A leucine sits on a helix of the target, a lysozyme inhibitor LprI-like N-terminal domain-containing protein from Pseudomonadota, offering an oily spot among lysines and an arginine. Facing it is a 72-residue minibinder.

Target sequence: MLLPCRANAQTAPNYDALYSACVDEHGPINNAVVEVCSNRVSERAKLEITRHYQAIHARLSADHPEDAAKFEESQKAWLKYRNTHCGLAGAYVGSPMYGYCPMKLNADRAAELRELNGE

Starting binder: GSLSELAAKFDGEFVRDQLSFAKPQVDPNDDAEVERQARSVLEDIEELTGVTLSPEQFERYKQAIIEEIRAR

The predicted pose of the binder on its target:
């Protein structure tokens, strides 16, 4: 007898699936397809990141302002990491990484903040 | 100017850090990449502050960041 817990995973965005669906719609993969699809998925993931960040920050600011400051520091550090790392990936791995790298990191961060926000 | 206004209105250390990274990584003659980097900085600021800049403010600040990235 299988438990229904597997159904709960389907309530969260699946950014890998969104990227794959976008690529499938555009036919053979190439640098332009990677750029378009990476940007589309990133826009979705950044909206989720912003929603969770602002909700968590507001809650901490009301209840635990010193933790709100730590949380803001953590997000600034993550933004610096994403931008620095992905800039190097674009320069040294290949130009598609300017879009693809931030998409992957944005999706991962959205999931981290989703968990922290209790979703 | 507009860049000083942005830094004073938001976290100036964060703004300076983002620009110090973008300037050496971006070919200042690659207009598309310069614009993309400038837009990215402003989007990060909007995330952190929860403020949505008006189109006029966004464009004004974006142009100031573009000028700074190109100032090698």
């Amino acid at each position: 007898m299988l438990l229904p817990c597997r159904a709960n995973a389907q309530t969260a965005p699946n950014y890998d699936a969104l990227y794959s669906a976008c690529v499938d719609e555009h036919g053979p993969i190439n640098n332009a397809v990677v750029e378009v699809c990476s940007n589309r998925v990133s826009e979705r993931a950044k909206l989720e990141i912003t929603r969770h960040y602002q909700a968590i920050h507001a809650r901490l600011s009301a209840d635990h302002p010193e933790d709100a400051a730590k949380f803001e520091e953590s997000q600034k550090a993550w933004l610096k990491y994403r931008n620095t790392h992905c800039g190097l990936a674009g320069a040294y791995v290949g130009s598609p990484m300017y879009g693809y790298c931030p998409m992957k990191l944005n999706a991962d961060r959205a999931a981290e903040l989703r968990e922290l926000n209790g979703e | 100017g507009s860049l000083s206004e942005l830094a004073a209105k938001f976290d100036g250390e964060f703004v300076r850090d983002q620009l110090s990274f973008a300037k050496p990584q971006v070919d200042p003659n690659d207009d598309a990449e310069v614009e993309r980097q400038a837009r990215s900085v402003l989007e990060d600021i909007e995330e952190l502050t929860g403020v949505t800049l008006s189109p006029e403010q966004f464009e004004r600040y974006k142009q100031a960041i573009i000028e700074e990235i190109r100032a090698r």

That leucine is target Leu79, and binder Phe14 on helix 2 and Asp44 and Leu48 on helix 3 all rest against it. Every structure and binding change here comes from a computer prediction, not a measurement. Each round edits the current lead, meaning the best binder so far.

## Round 1: D17Q and L48G

Problem: Binder Asp17 forms a salt bridge with target Lys80, while binder Leu48 nestles among target Tyr53, Gln75, Lys76 and Leu79. How is predicted binding affected by D17Q and L48G?

Solution: Very negatively. Gln17 touches Lys80 without pairing charges, and Gly48 hardly reaches the leucine's partners. Emptying that hollow is a likely cost, though the edits are not tested separately.

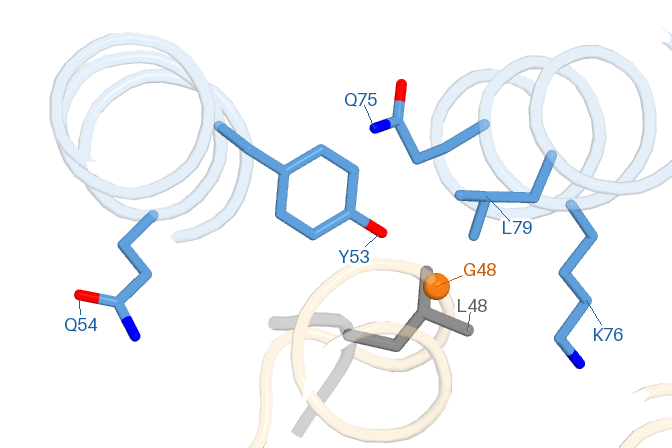
L48G near target Tyr53, Gln75, Lys76 and Leu79, with the old side chain gray, the new residue orange and target residues blue. Only one of the repeated predictions is pictured each time, with dashes for its possible hydrogen bonds; the description keeps to bonds found in a majority of the models.

## Round 2: S40E and E47I

Problem: On binder helix 3, Ser40 grazes target Arg82 and Asn83, while Glu47 touches target Thr50 and hydrogen-bonds to Gln75. Should we expect S40E and E47I to leave binding intact, or change it?

Solution: Change it for the better, the prediction says, and both edits are kept. Glu40 gains a salt bridge to Arg82. Ile47 leans on target Lys46 and retains the backbone hydrogen bond to target Gln54. Either the charge pair or the nonpolar contact could explain the gain.

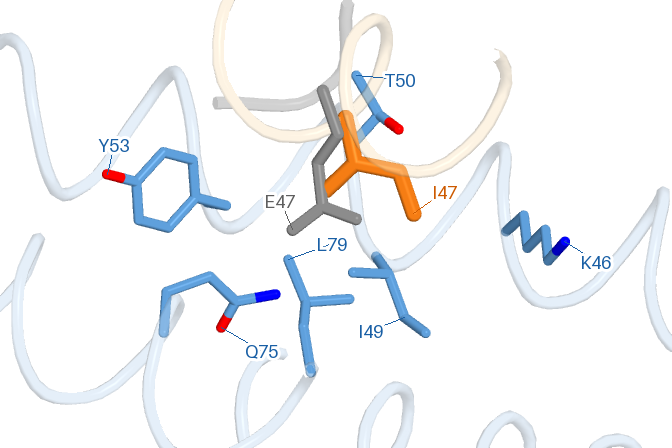
E47I among target Lys46, Ile49, Thr50 and Gln75.

## Round 3: R36H and L48N

Problem: Binder Arg36, on helix 3, pairs with target Glu35, hydrogen-bonds to Asn39 and lies against Tyr98. Binder Leu48 fills its hollow. If we introduce R36H and L48N, should we expect improvement?

Solution: No, expect a steep decline. The binder cannot be placed reliably, so new contacts are unknown. Plausibly histidine lacks arginine's reach, and polar asparagine replaces leucine's packing poorly.

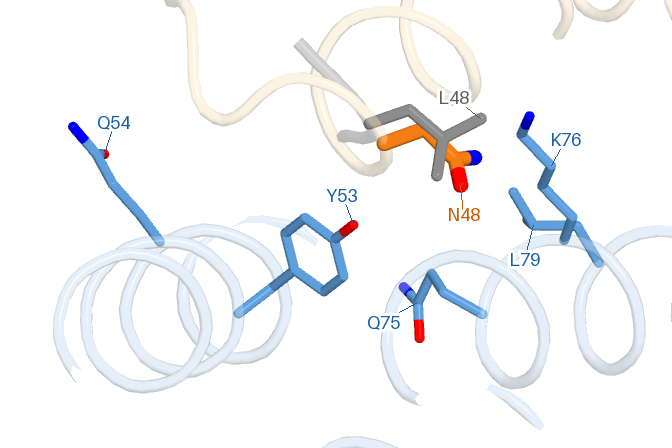
L48N with target Tyr53, Gln75, Lys76 and Leu79.

## Round 4: S2A and F21L

Problem: Binder Ser2, on helix 1, has no lasting target contact, and Phe21, on helix 2, only brushes target Thr84 in the current lead. How do S2A and F21L affect predicted binding?

Solution: Positively, and both carry forward. Leu21 settles against target Lys80, while Ala2 stays uninvolved. Binder Arg36 trades its bridge to target Glu35 for a hydrogen bond to the Tyr98 backbone. Leucine may suit the lysine's hydrocarbon stem, but its contribution is not isolated.

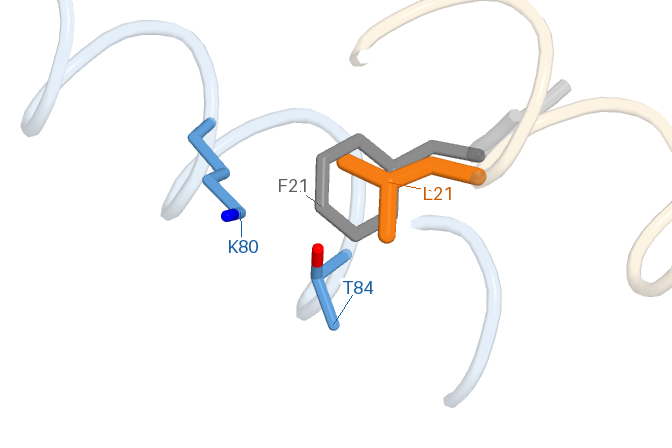
F21L beside target Lys80 and Thr84.

## Round 5: D11S and Q18L

Problem: Asp11, in a binder loop, pairs with target Lys76 near the like-charged Glu72. Binder Gln18 skims target Lys80 and Asn83. Should we expect D11S and Q18L to preserve binding, or change it?

Solution: Expect a large change for the worse. Neither new residue holds a target contact, and binder Phe14 leaves target Leu79. Losing the Lys76 bridge probably outweighs any relief from repulsion.

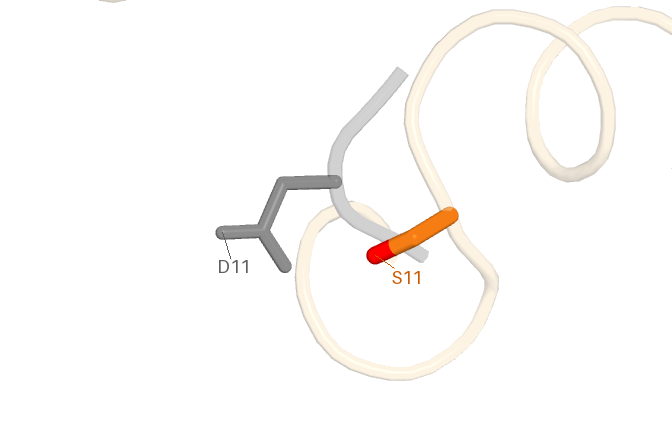
D11S, with the old binder laid onto the new pose and no target residue close enough to draw.

## Round 6: E40H and G50L

Problem: Binder Glu40 now bridges target Lys46 and Arg82, and Gly50, in the loop after helix 3, lightly touches target Thr50 and Gln54. Should E40H with G50L improve the binder?

Solution: No, expect a large decline. Leu50 reaches target Tyr53, Gln54 and His57, but His40 loses both salt bridges and the binder shifts. The added packing apparently cannot compensate, or itself displaces the binder.

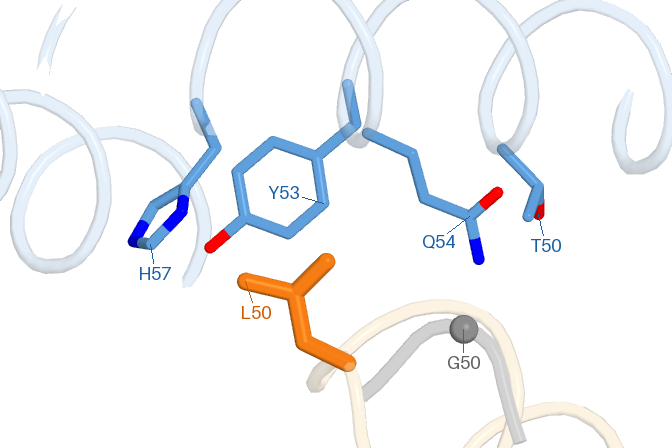
G50L with target Thr50, Tyr53, Gln54 and His57.

## Round 7: E33D and R36V

Problem: Binder Glu33 and Arg36, early in helix 3, both lie against target Tyr98, and Arg36 also bonds to its backbone. What do E33D and R36V do to modelled binding?

Solution: They weaken it sharply in the prediction. Neither replacement keeps a target contact, and farther along the helix, links to target Arg82 and Leu79 disappear. Long side chains here may steady the whole helix.

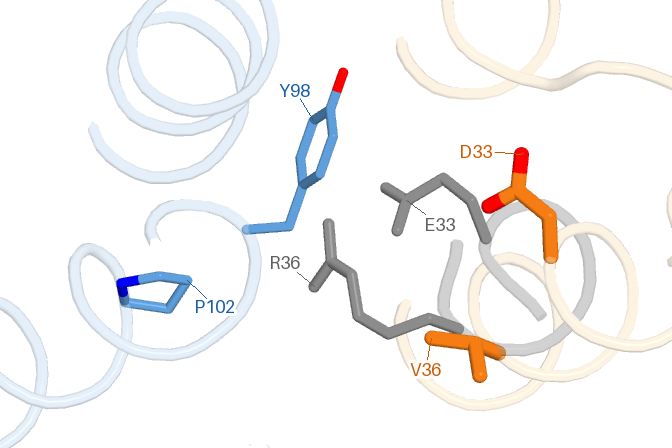
R36V and E33D near target Tyr98 and Pro102.

## Round 8: I45Q and V51E

Problem: Binder Ile45, on helix 3, and Val51, in the following loop, make no consistent target contact. Should we expect I45Q and V51E to leave binding intact?

Solution: Yes, predicted binding is about the same, and the edits are not kept. Neither polar replacement engages the target, which probably explains the indifference.

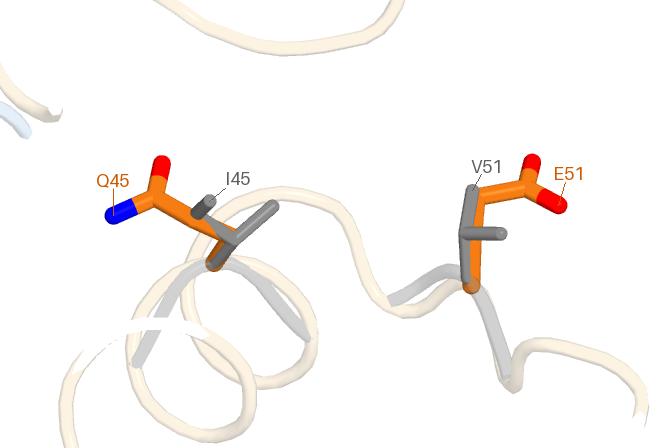
I45Q and V51E, with no target residue near enough to draw.

## Round 9: E33Y and G50S

Problem: Binder Glu33 rests on target Tyr98, and binder Gly50 just reaches target Thr50 and Gln54. If we introduce E33Y and G50S, should we expect improvement?

Solution: No, expect a marked drop. Tyr33 still meets Tyr98, and Ser50 hydrogen-bonds to Gln54, but binder Ile47 and Leu48 lose their backbone bonds to that glutamine. Serine may compete with the end of the helix for one partner.

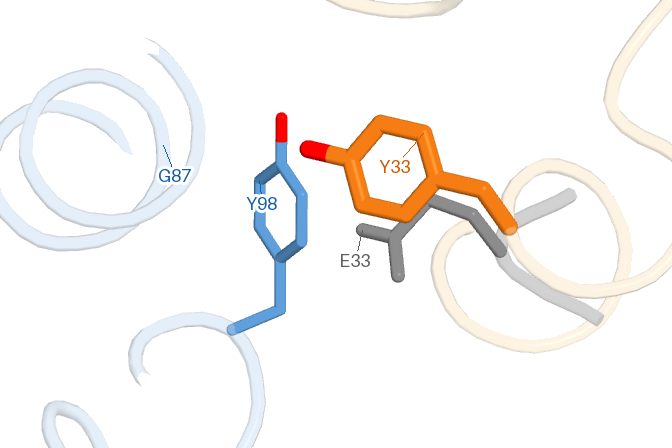
E33Y beside target Gly87 and Tyr98.

## Round 10: E40W and I47H

Problem: Binder Glu40 pairs with target Lys46 and Arg82, and binder Ile47 leans on that same lysine. How is predicted binding affected by E40W and I47H?

Solution: Negatively, by a wide margin. Trp40 contacts target Asn83 and Pro102. His47 fits among target Ile49, Tyr53 and Leu79 and hydrogen-bonds to Thr50 and Gln75. These additions seem a poor exchange for the salt bridges, and burying a polar ring may carry its own cost.

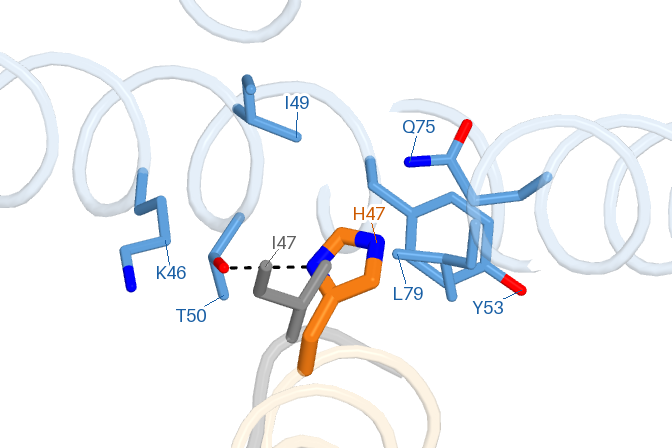
I47H among target Lys46, Thr50, Tyr53, Gln75 and Leu79.

## Round 11: E33I and D44E

Problem: Binder Glu33 touches target Tyr98. Binder Asp44 rests on target Leu79, pairs with Arg82 and hydrogen-bonds to Asn83. Should E33I and D44E leave binding intact, or change it?

Solution: Expect it to change, much for the worse. No dependable arrangement emerges. Glutamate keeps the charge, but its extra carbon might spoil a close fit, and Ile33 could also contribute.

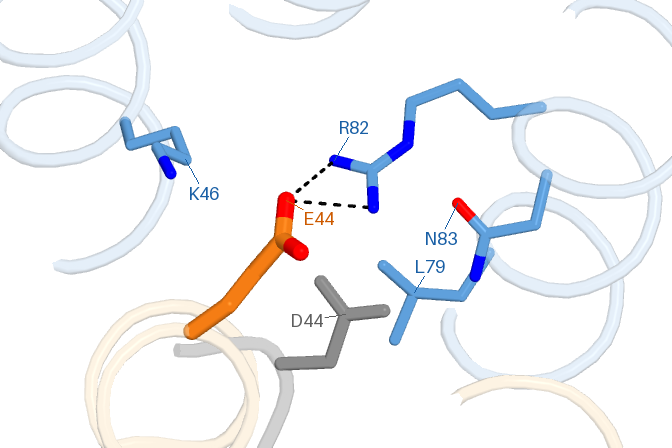
D44E with target Lys46, Leu79, Arg82 and Asn83.

## Round 12: L48I and T49Y

Problem: At the end of binder helix 3, Leu48 contacts target Gln75, Lys76 and Leu79, while Thr49 grazes target Gln54. Should we expect a better binder from L48I and T49Y?

Solution: No, expect a much poorer one. Ile48 keeps the same partners, and Tyr49 only skims Gln54 and Lys76. The contacts do not explain this result.

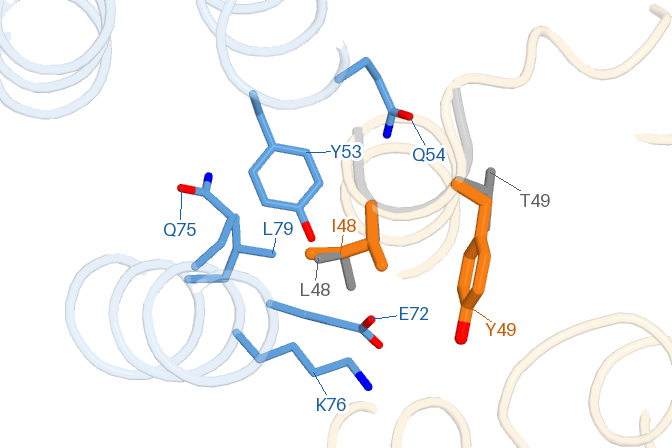
L48I and T49Y near target Gln54, Gln75, Lys76 and Leu79.

## Round 13: E43K and D44A

Problem: On binder helix 3, Glu43 pairs with target Lys46, and Asp44 with target Arg82. How do E43K and D44A affect computed binding?

Solution: Very negatively, and the binder's placement becomes uncertain. Removing two acids and adding a positive charge probably turns attraction toward this basic patch into repulsion.

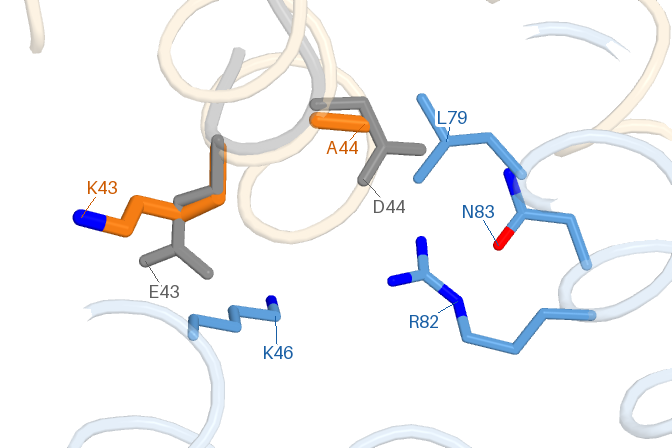
D44A and E43K laid onto the earlier design's pose, with target Lys46, Leu79, Arg82 and Asn83.

## Round 14: L21F and Q25N

Problem: On binder helix 2, Leu21 rests on target Lys80, and Gln25 brushes the target around Asn83, Gly87 and Tyr98. Should we expect L21F and Q25N to preserve binding, or alter it?

Solution: Alter it, with a large predicted loss. Neither new residue holds a contact, and binder Glu33 and Arg36 lose interactions with Tyr98. The restored ring may fit less well than leucine, or asparagine may fall short.

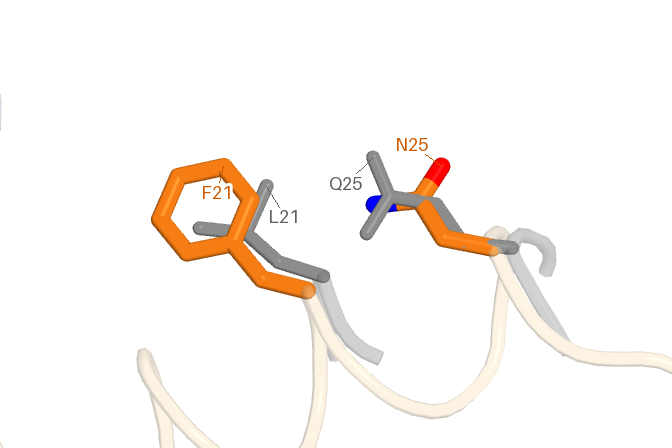
Q25N and L21F, with the old binder laid onto the new pose and no target residue within drawing range.

## Round 15: Q18D and I47R

Problem: Binder Gln18 lightly touches target Lys80 and Asn83, and binder Ile47 lies against target Lys46. If we introduce Q18D and I47R, should the binder improve?

Solution: No, expect a severe decline. The binder sits differently, with Asp18 on target Leu79 and Arg47 near target Lys76. Another positive charge likely suits this lysine-rich face badly, though the rearrangement clouds the cause.

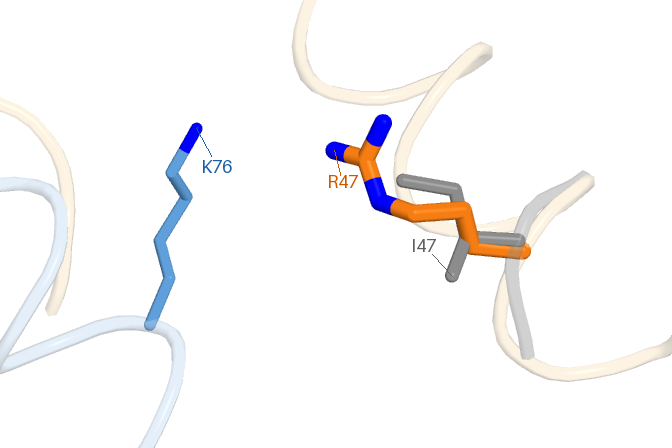
I47R near target Lys76, with the old binder laid onto the new pose.

## Round 16: D11A and F14M

Problem: Binder Asp11 pairs with target Lys76, and binder Phe14 covers that lysine and target Leu79. How is predicted binding affected by D11A and F14M?

Solution: Strongly for the worse, with no trustworthy structure to inspect. Alanine cannot form the salt bridge, and flexible methionine may be a poor substitute for a flat ring.

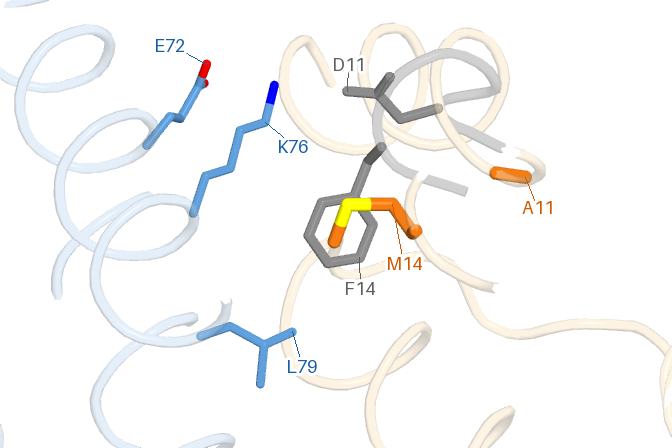
F14M and D11A with target Glu72, Lys76 and Leu79.

## Round 17: Q18L and V41I

Problem: Binder Gln18 skims target Lys80 and Asn83, while binder Val41, on helix 3, has no regular target partner. Should we expect Q18L and V41I to leave binding intact, or change it?

Solution: Expect a change for the better, and both edits are kept. Leu18 still only skims, and Ile41 stays off the target. However, binder Phe14 and Asp17 gain packing against Lys80 and binder Arg36 bonds to target Asn39, while binder Glu40 loses target Lys46. The edits may act indirectly, by adjusting how the binder's helices fit together. Since Q18L also appears in round 5, that decline points toward D11S.

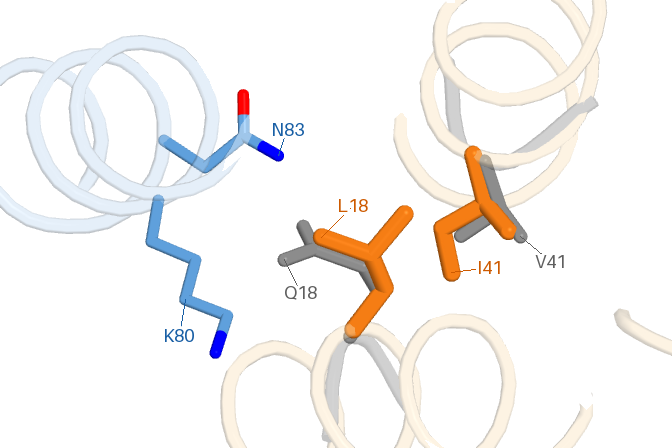
Q18L and V41I with target Lys80 and Asn83.

## The resulting design

The best design overall comes from round 17 and carries S2A, Q18L, F21L, S40E, V41I and E47I. It is predicted to bind far better than the start, with a confidently modelled interface.

Final binder: GALSELAAKFDGEFVRDLLSLAKPQVDPNDDAEVERQAREILEDIEILTGVTLSPEQFERYKQAIIEEIRAR

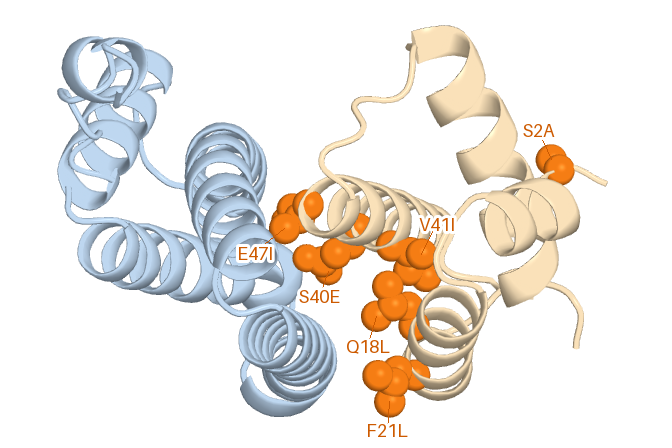
The whole final complex, with the target pale blue, the binder pale orange and side chains that differ from the start as orange spheres.

The predictions favor binder acids facing the target's positive charges: Asp11 at Lys76, Asp17 at Lys80, Glu43 at Lys46, and Glu40 and Asp44 at Arg82. Between them, they favor nonpolar packing, with binder Phe14 over target Leu79, Leu21 and Ile47 along target lysines, and Leu48 in the hollow by target Tyr53. At the ends of helix 3, they favor a long Arg36 reaching target Tyr98 and a small Gly50 that leaves target Gln54 free to bond with the binder's backbone.

Because edits come in pairs, these individual preferences remain inferences. The predictions argue against removing those acids, adding positive charge opposite the lysines, shrinking Leu48, or giving up salt bridges for bulk. Even conservative swaps at binder positions 44 and 48 deserve caution.